# Side-chain changes in a minibinder against a DUF6396 protein

The target is a DUF6396 domain-containing protein from *Massilia*.

Target sequence: MALAGAYLKAERCDAEEAMVMCAYKQGHGPAAYDLGVTARLFKNFAAALEYYQAGTRFGSKESAAALMFIFDTEEWSLRDKQDQVALREIGIMPDTERKSRYDQISDALDLNPDLKLIRLDQVLPLPPAELPTWKGIQDVIEPDPEGPPSY

Starting binder sequence: MDLSELSDKDQQREFARRLREAGPEDRPAVAAEILRAVAGSDSRFLRAEIAGFFPQLYPILKAIERRRRR

Predicted complex (target, then binder):
Amino acid sequence: MALAGAYLKAERCDAEEAMVMCAYKQGHGPAAYDLGVTARLFKNFAAALEYYQAGTRFGSKESAAALMFIFDTEEWSLRDKQDQVALREIGIMPDTERKSRYDQISDALDLNPDLKLIRLDQVLPLPPAELPTWKGIQDVIEPDPEGPPSY
Amino acid sequence: MDLSELSDKDQQREFARRLREAGPEDRPAVAAEILRAVAGSDSRFLRAEIAGFFPQLYPILKAIERRRRR
Repeated sequence: MALAGAYLKAERCDAEEAMVMCAYKQGHGPAAYDLGVTARLFKNFAAALEYYQAGTRFGSKESAAALMFIFDTEEWSLRDKQDQVALREIGIMPDTERKSRYDQISDALDLNPDLKLIRLDQVLPLPPAELPTWKGIQDVIEPDPEGPPSY
Repeated sequence: MDLSELSDKDQQREFARRLREAGPEDRPAVAAEILRAVAGSDSRFLRAEIAGFFPQLYPILKAIERRRRR
């Protein structure tokens, strides 16, 4: 019994998806964001979160903003109830601190999309991991022993 | 206030605020206004985020996304 994992469509529609996946694997932030949007629209929230987290790591401010809104208590109350249940089933719940951290990261990426967020998973591990403490945005980028110079 | 001057993130916040203030019975009318604004925009972010509030919009937004891929 074969599951046709290949082309079920009339043409090579999957060719565009394959090119986006290739760019994602190369660390292309906009590609990760595109995959996250697609996964979310088709209700694969676990994949969406993974793609948005990778996109944030790759410098996508849109991915960080998407994660910020996923954890936003005020936006949660507007969200479809089926989606709320699906998110809770994978351990996602409203979380003001995660929202705040992603919001700050999104703003930082807007100002400098080349930021290297090498510690993203250490300060914002996706649920069900516990949220560690942090001292601010500097904890997500390469450490500076005393922070940036005064201006 | 001209929403087009705001970043996509701030536009989404304003759309969410309008939906919260409208209450559940007025949300469809507010959603239609928002959808018209978003349909005229190049912002994929706004289109994707609005889908999360109204499941009846998913088929329309999925069709839009499939057309963009051709």

Every structure and binding outcome described here is a computed prediction rather than a measurement.

## 1. F53L

Phe53, in the binder's third helix, rests against target Glu75 and Leu78. Modelling F53L suggests better binding than the starting design, and the variant becomes the running best. Leucine keeps both partners, so an aromatic ring appears unnecessary. Binder Ala16 and Arg44 lose contacts, and nothing at the interface clearly explains the gain.

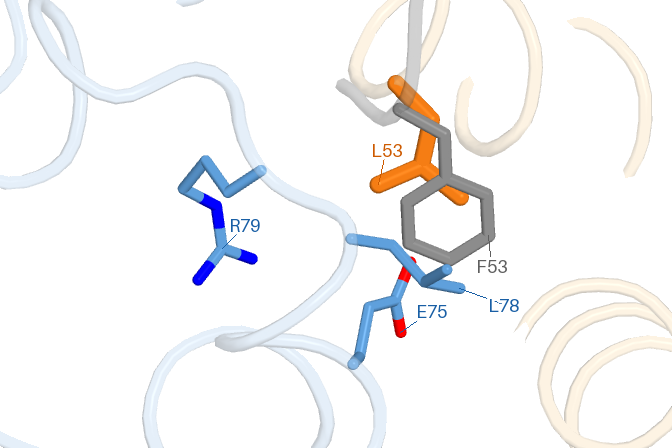
F53L beside target Glu75, Leu78 and Arg79, with the old side chain gray, the new one orange and target residues blue. Each close-up shows one of several predicted models, with close polar atoms joined by dashes; some don't hold up in repeat predictions, and the text doesn't count them.

## 2. R20E+L53K

Binder Arg20, in helix 1, forms a salt bridge with target Glu74, while Leu53 lies against target Glu75 and Leu78. With R20E+L53K, the predicted hold is looser. Lys53 pairs with Glu75, but Glu20 only grazes the target. The new ion pair probably cannot repay the loss of both the arginine bridge and the leucine packing.

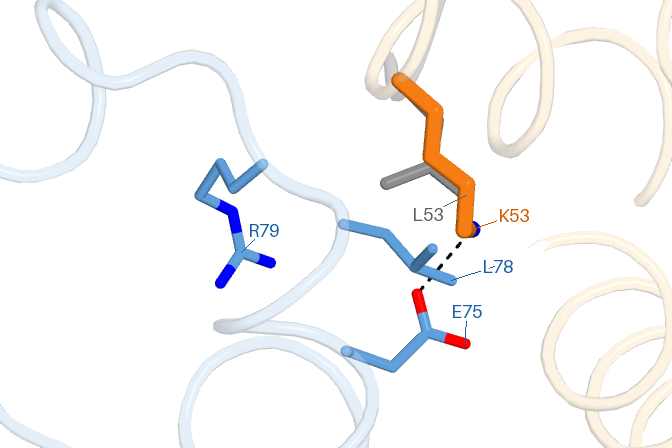
L53K beside target Glu75, Leu78 and Arg79.

## 3. A16I+L19I

In binder helix 1, Ala16 just reaches target Leu78, and Leu19 packs against it. Variant A16I+L19I increases predicted affinity, and both changes are carried forward. Ile16 meets target Phe69, Glu74 and Glu75, while Ile19 stays on Leu78. Binder Arg20 and Arg27 also settle against Leu78, and Arg20 hydrogen-bonds to target Ser77, although binder Gln12 loses its bond to Glu75. Ile16 plausibly fills space that alanine leaves empty, but neither change is tested alone.

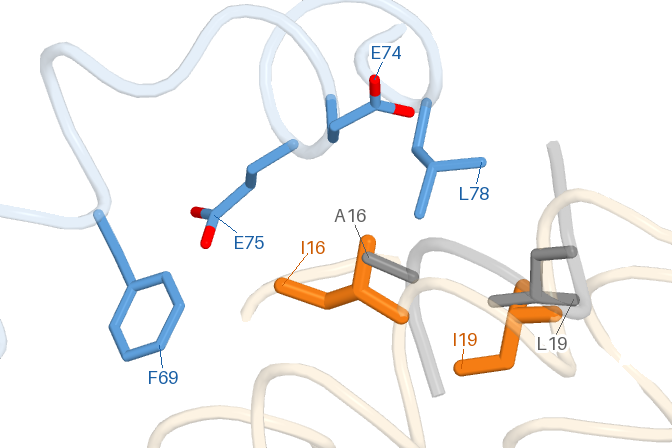
A16I+L19I beside target Phe69, Glu74, Glu75 and Leu78.

## 4. R13L+I16A+R44L+A48R

Binder Arg13 and Arg44 form salt bridges with target Asp103 and Asp34, respectively. Binder Ile16 covers target Phe69, Glu74 and Glu75, and Ala48 in helix 3 touches target Val37. Modelling the four changes suggests far poorer binding. Arg48 takes over the Asp34 bridge, but Leu13 cannot pair with Asp103, Leu44 has no lasting partner and Ala16 hardly reaches the surface. These losses together probably outweigh the new bridge.

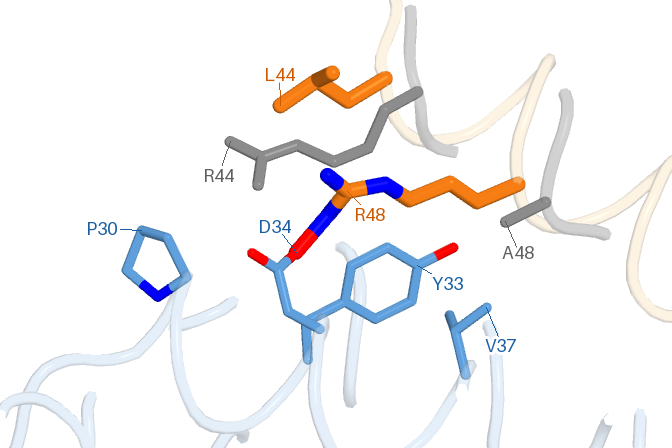
R44L+A48R beside target Pro30, Tyr33, Asp34 and Val37.

## 5. Q12T

Gln12, in binder helix 1, leans on target Phe69. The Q12T change loosens the predicted hold. Threonine still meets Phe69, but binder Arg27 leaves target Leu78, and binder Glu49 loses a hydrogen bond to target Tyr33. The cost may therefore be indirect.

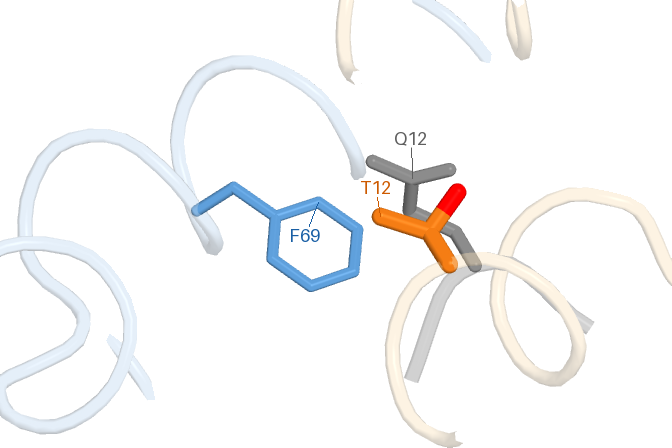
Q12T beside target Phe69.

## 6. K9Y

Lys9, in binder helix 1, lies against target Ala65, Met68, Phe69 and Ser106. It also forms salt bridges with target Asp103 and Asp107 and hydrogen-bonds to the Asp103 backbone. Variant K9Y has far lower predicted affinity than the running best. The binder can no longer be placed reliably, possibly because tyrosine offers no positive charge to the two aspartates.

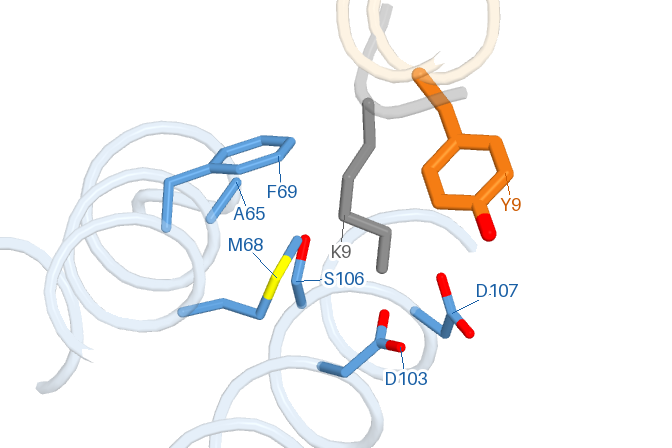
K9Y, overlaid on the earlier design's pose, beside target Met68, Phe69, Asp103 and Asp107.

## 7. K9R+E49L

This variant alters both Lys9, the partner of those aspartates, and Glu49 in binder helix 3. Glu49 bonds to target Tyr33 and Arg40 and touches target Ala66, but lies near the like charge of target Glu75. Modelling K9R+E49L suggests much poorer binding. No dependable arrangement of the complex emerges. Arginine preserves the charge, so its broader tip may fit badly, though E49L could also be responsible.

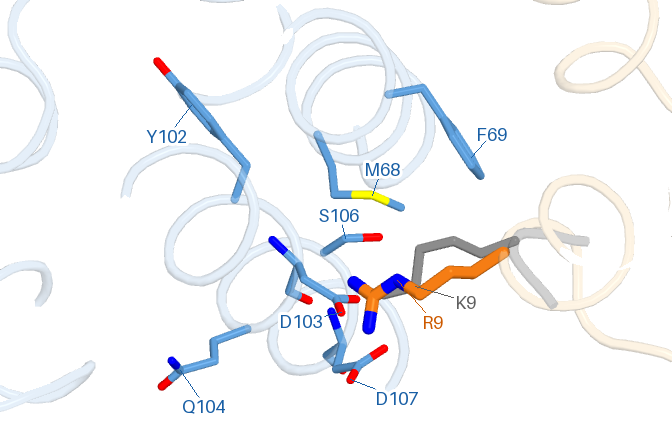
K9R, overlaid on the earlier design's pose, beside target Met68, Phe69, Asp103 and Asp107.

## 8. I16V+F45L+E49I+Y58F

Phe45, in binder helix 3, sits among target Tyr33, Glu62, Ala65 and Phe69. Binder Ile16 also touches Phe69, Glu49 pairs with target Arg40, and Tyr58 in helix 4 meets target Leu41. Together, the changes make the predicted hold much looser. The binder shifts: Val16 keeps only target Glu74, Leu45 leaves Phe69 and reaches target Val37, and Ile49 touches Arg40 without a salt bridge. Phe58 retains Leu41. Reduced packing around Phe69 is one likely contributor.

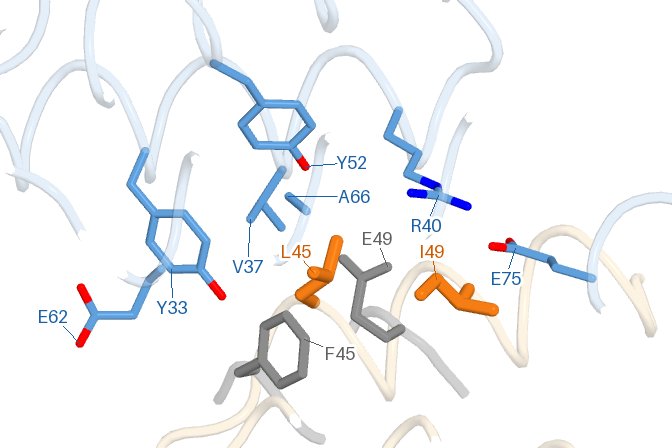
F45L+E49I beside target Tyr33, Val37, Arg40 and Ala66.

## 9. E49K+F54Y

Binder Glu49 lies between target Arg40 and Glu75, while Phe54, in a binder loop, brushes target Leu78. Variant E49K+F54Y decreases predicted affinity. Lys49 bridges to Glu75 but now faces the positive Arg40, and Tyr54 makes no persistent contact. Reversing the charge seems to exchange one repulsion for another.

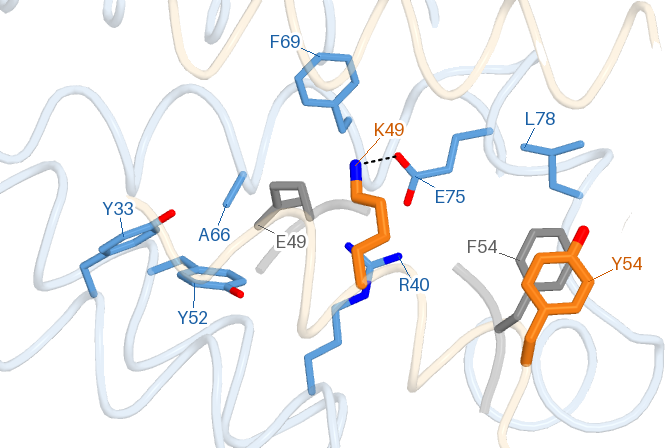
E49K+F54Y beside target Tyr33, Arg40, Glu75 and Leu78.

## 10. K9F

Binder Lys9 combines packing against target Met68 and Phe69 with salt bridges to target Asp103 and Asp107. Modelling K9F suggests far poorer binding. The binder's placement is uncertain, as it is with tyrosine, which implies that an aromatic ring cannot stand in for a flexible chain with a charged tip.

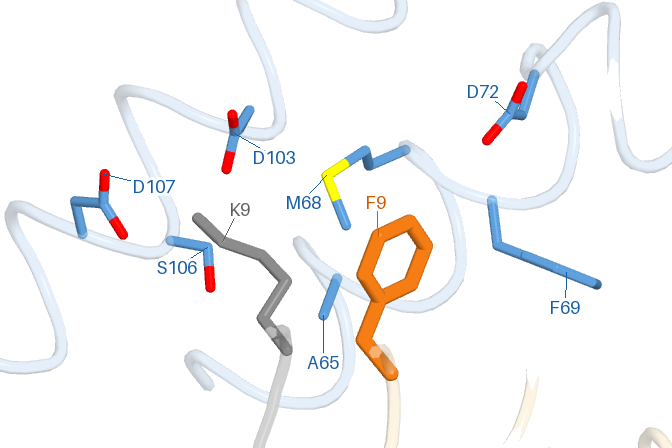
K9F beside target Met68, Phe69, Asp103 and Asp107.

## 11. P28Q+E33A+G40E+E49R

Binder Pro28 and Glu33 in helix 2, and Gly40 in the following loop, have no regular target partners, whereas binder Glu49 bonds to target Tyr33 and Arg40. These changes greatly loosen the predicted hold. Without a trustworthy model of the complex, the cause remains open. Arg49 might repel Arg40, or replacing the glycine might strain the loop.

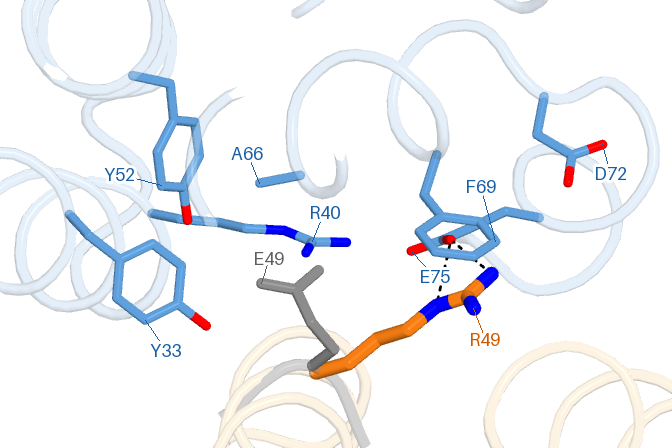
E49R beside target Tyr33, Arg40 and Glu75.

## 12. A51E

Ala51, in binder helix 3, lightly touches target Leu41. Variant A51E has lower predicted affinity than the running best. Glu51 finds no stable partner, and binder Arg27, Glu49 and Tyr58 lose contacts with target Leu78, Tyr33 and Leu41, respectively. A carboxylate may be poorly suited to this nonpolar edge.

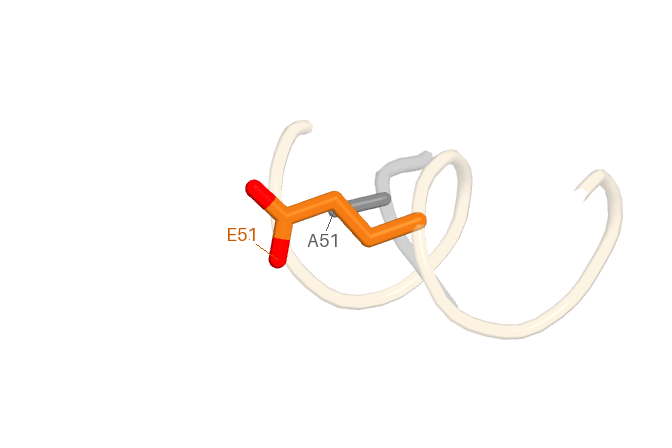
A51E, with no target residue near enough to draw.

## 13. Q12T+A48H+E49Q+A51V

Binder Gln12 and Ala48 rest on target Phe69 and Val37, respectively. Binder Glu49 bonds to target Tyr33 and Arg40 close to target Glu75, and Ala51 skims target Leu41. Modelling the combination suggests better binding, and all four changes enter the running best.

His48 keeps Val37 while adding packing and a hydrogen bond with Tyr33, and binder Phe45 gains target Ala66. Gln49 makes only glancing contacts, giving up the Arg40 bridge but also the repulsion from Glu75. Thr12 and Val51 touch what their predecessors did. Positions 48 and 49 are plausible sources of the gain, especially as Q12T alone is unfavorable, but neither is isolated.

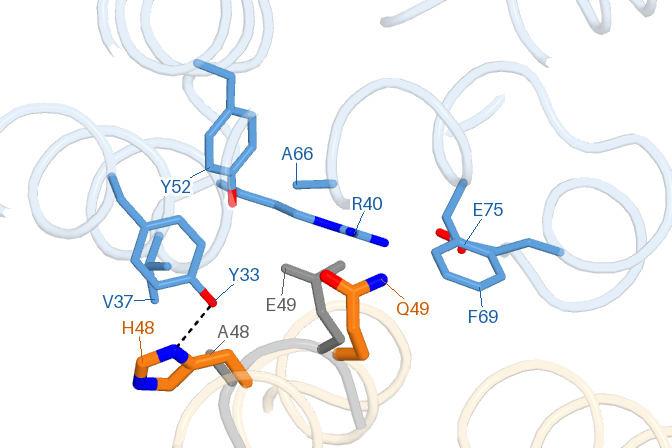
A48H+E49Q beside target Tyr33, Val37, Arg40 and Glu75.

## 14. V38G

Val38, in binder helix 2, makes no sustained contact with the target. With V38G, the predicted hold is looser. The contacts do not explain this, although glycine may destabilize the helix or the binder's own packing.

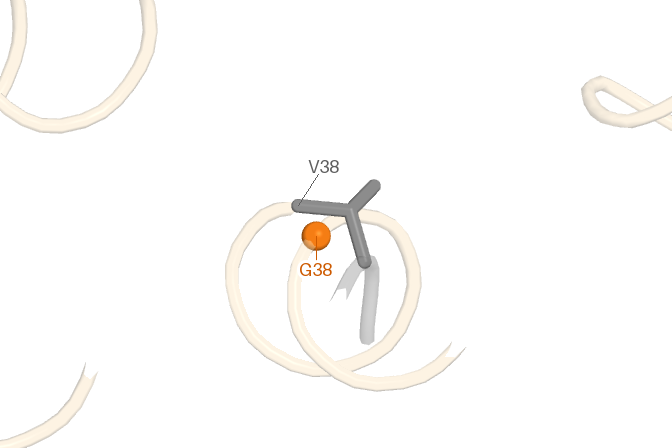
V38G, with no target residue near enough to draw.

## 15. K9Y+F45L+Q49E+P55K

Binder Lys9 pairs with target Asp103 and Asp107, and Phe45 fits against target Tyr33, Phe69 and their neighbors. Binder Gln49 and Pro55, the latter in helix 4, only brush the surface. The variant's predicted affinity falls far below that of the running best. Its binding geometry is unresolved. K9Y has this effect alone, so little can be inferred about the other changes.

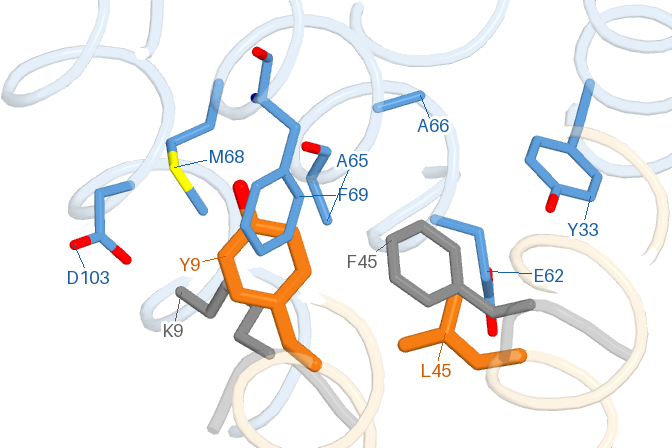
K9Y+F45L, overlaid on the earlier design's pose, beside target Tyr33, Ala65, Phe69 and Asp103.

## 16. G40A

Gly40 lies in the loop between binder helices 2 and 3, without a consistent target contact. Modelling G40A suggests much poorer binding. Alanine likewise has no partner, and the separation of binder Arg27 from target Leu78 hardly accounts for so large an effect. The loop may need a backbone conformation that glycine adopts more easily.

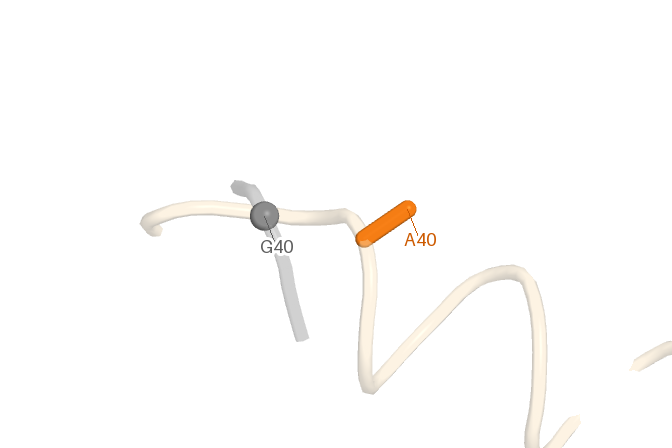
G40A, with no target residue near enough to draw.

## 17. I19M

Ile19, in binder helix 1, sits against target Leu78. The I19M change leaves the predicted hold much looser. Methionine still reaches Leu78, but binder Arg27 and Leu53 no longer do, and binder Phe45 loses target Ala66. The compact, branched isoleucine may support the surrounding packing better than a long, flexible chain.

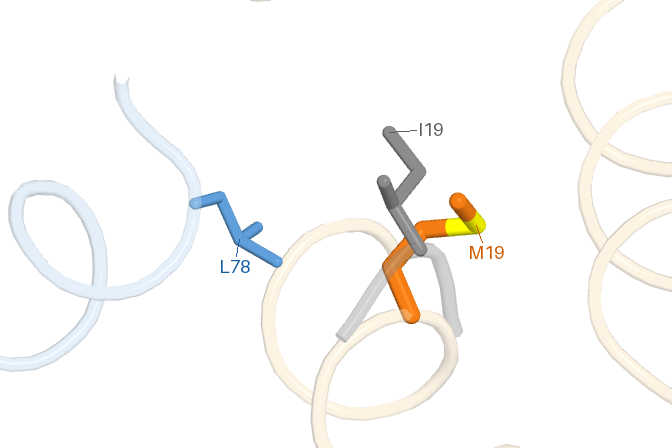
I19M beside target Leu78.

## The resulting design and what the target favors

The overall best is variant 13, which carries Q12T+A16I+L19I+A48H+E49Q+A51V+F53L. It is predicted to bind far better than the starting design, and its interface is modelled with confidence.

Final binder sequence: MDLSELSDKDQTREFIRRIREAGPEDRPAVAAEILRAVAGSDSRFLRHQIVGLFPQLYPILKAIERRRRR

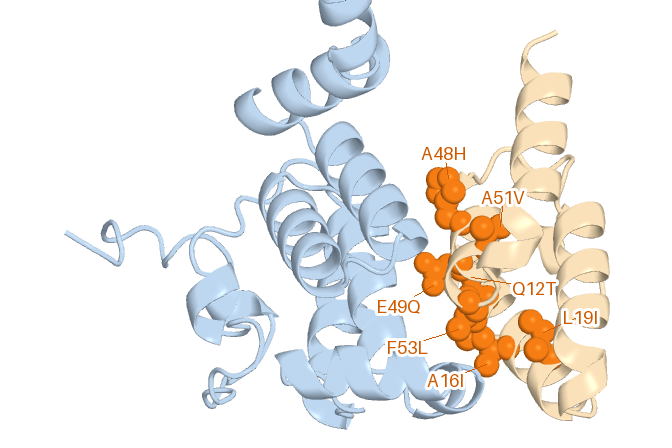
The final complex, with the target pale blue, the binder pale orange and side chains that differ from the start as orange spheres.

The predictions favor positive side chains facing the target's acidic residues. The strongest case is binder Lys9, against target Asp103 and Asp107. Binder Arg13, Arg20 and Arg44 add bridges to target Asp103, Glu74 and Asp34, respectively, although they are altered only in combinations.

Around target Phe69 and Leu78, the models prefer branched nonpolar side chains: binder Ile16, Ile19 and Leu53. Beside target Tyr33 they favor the rings of binder Phe45 and His48, together with neutral Gln49 between the opposite charges of target Arg40 and Glu75. Those three preferences rest on combined changes.

The predictions argue against aromatic residues at binder position 9, methionine at 19, glutamate at 51 and, less certainly, positive charge at 49 or 53. They also favor keeping binder Val38 and Gly40, which probably maintain the fold that presents the interface to the target.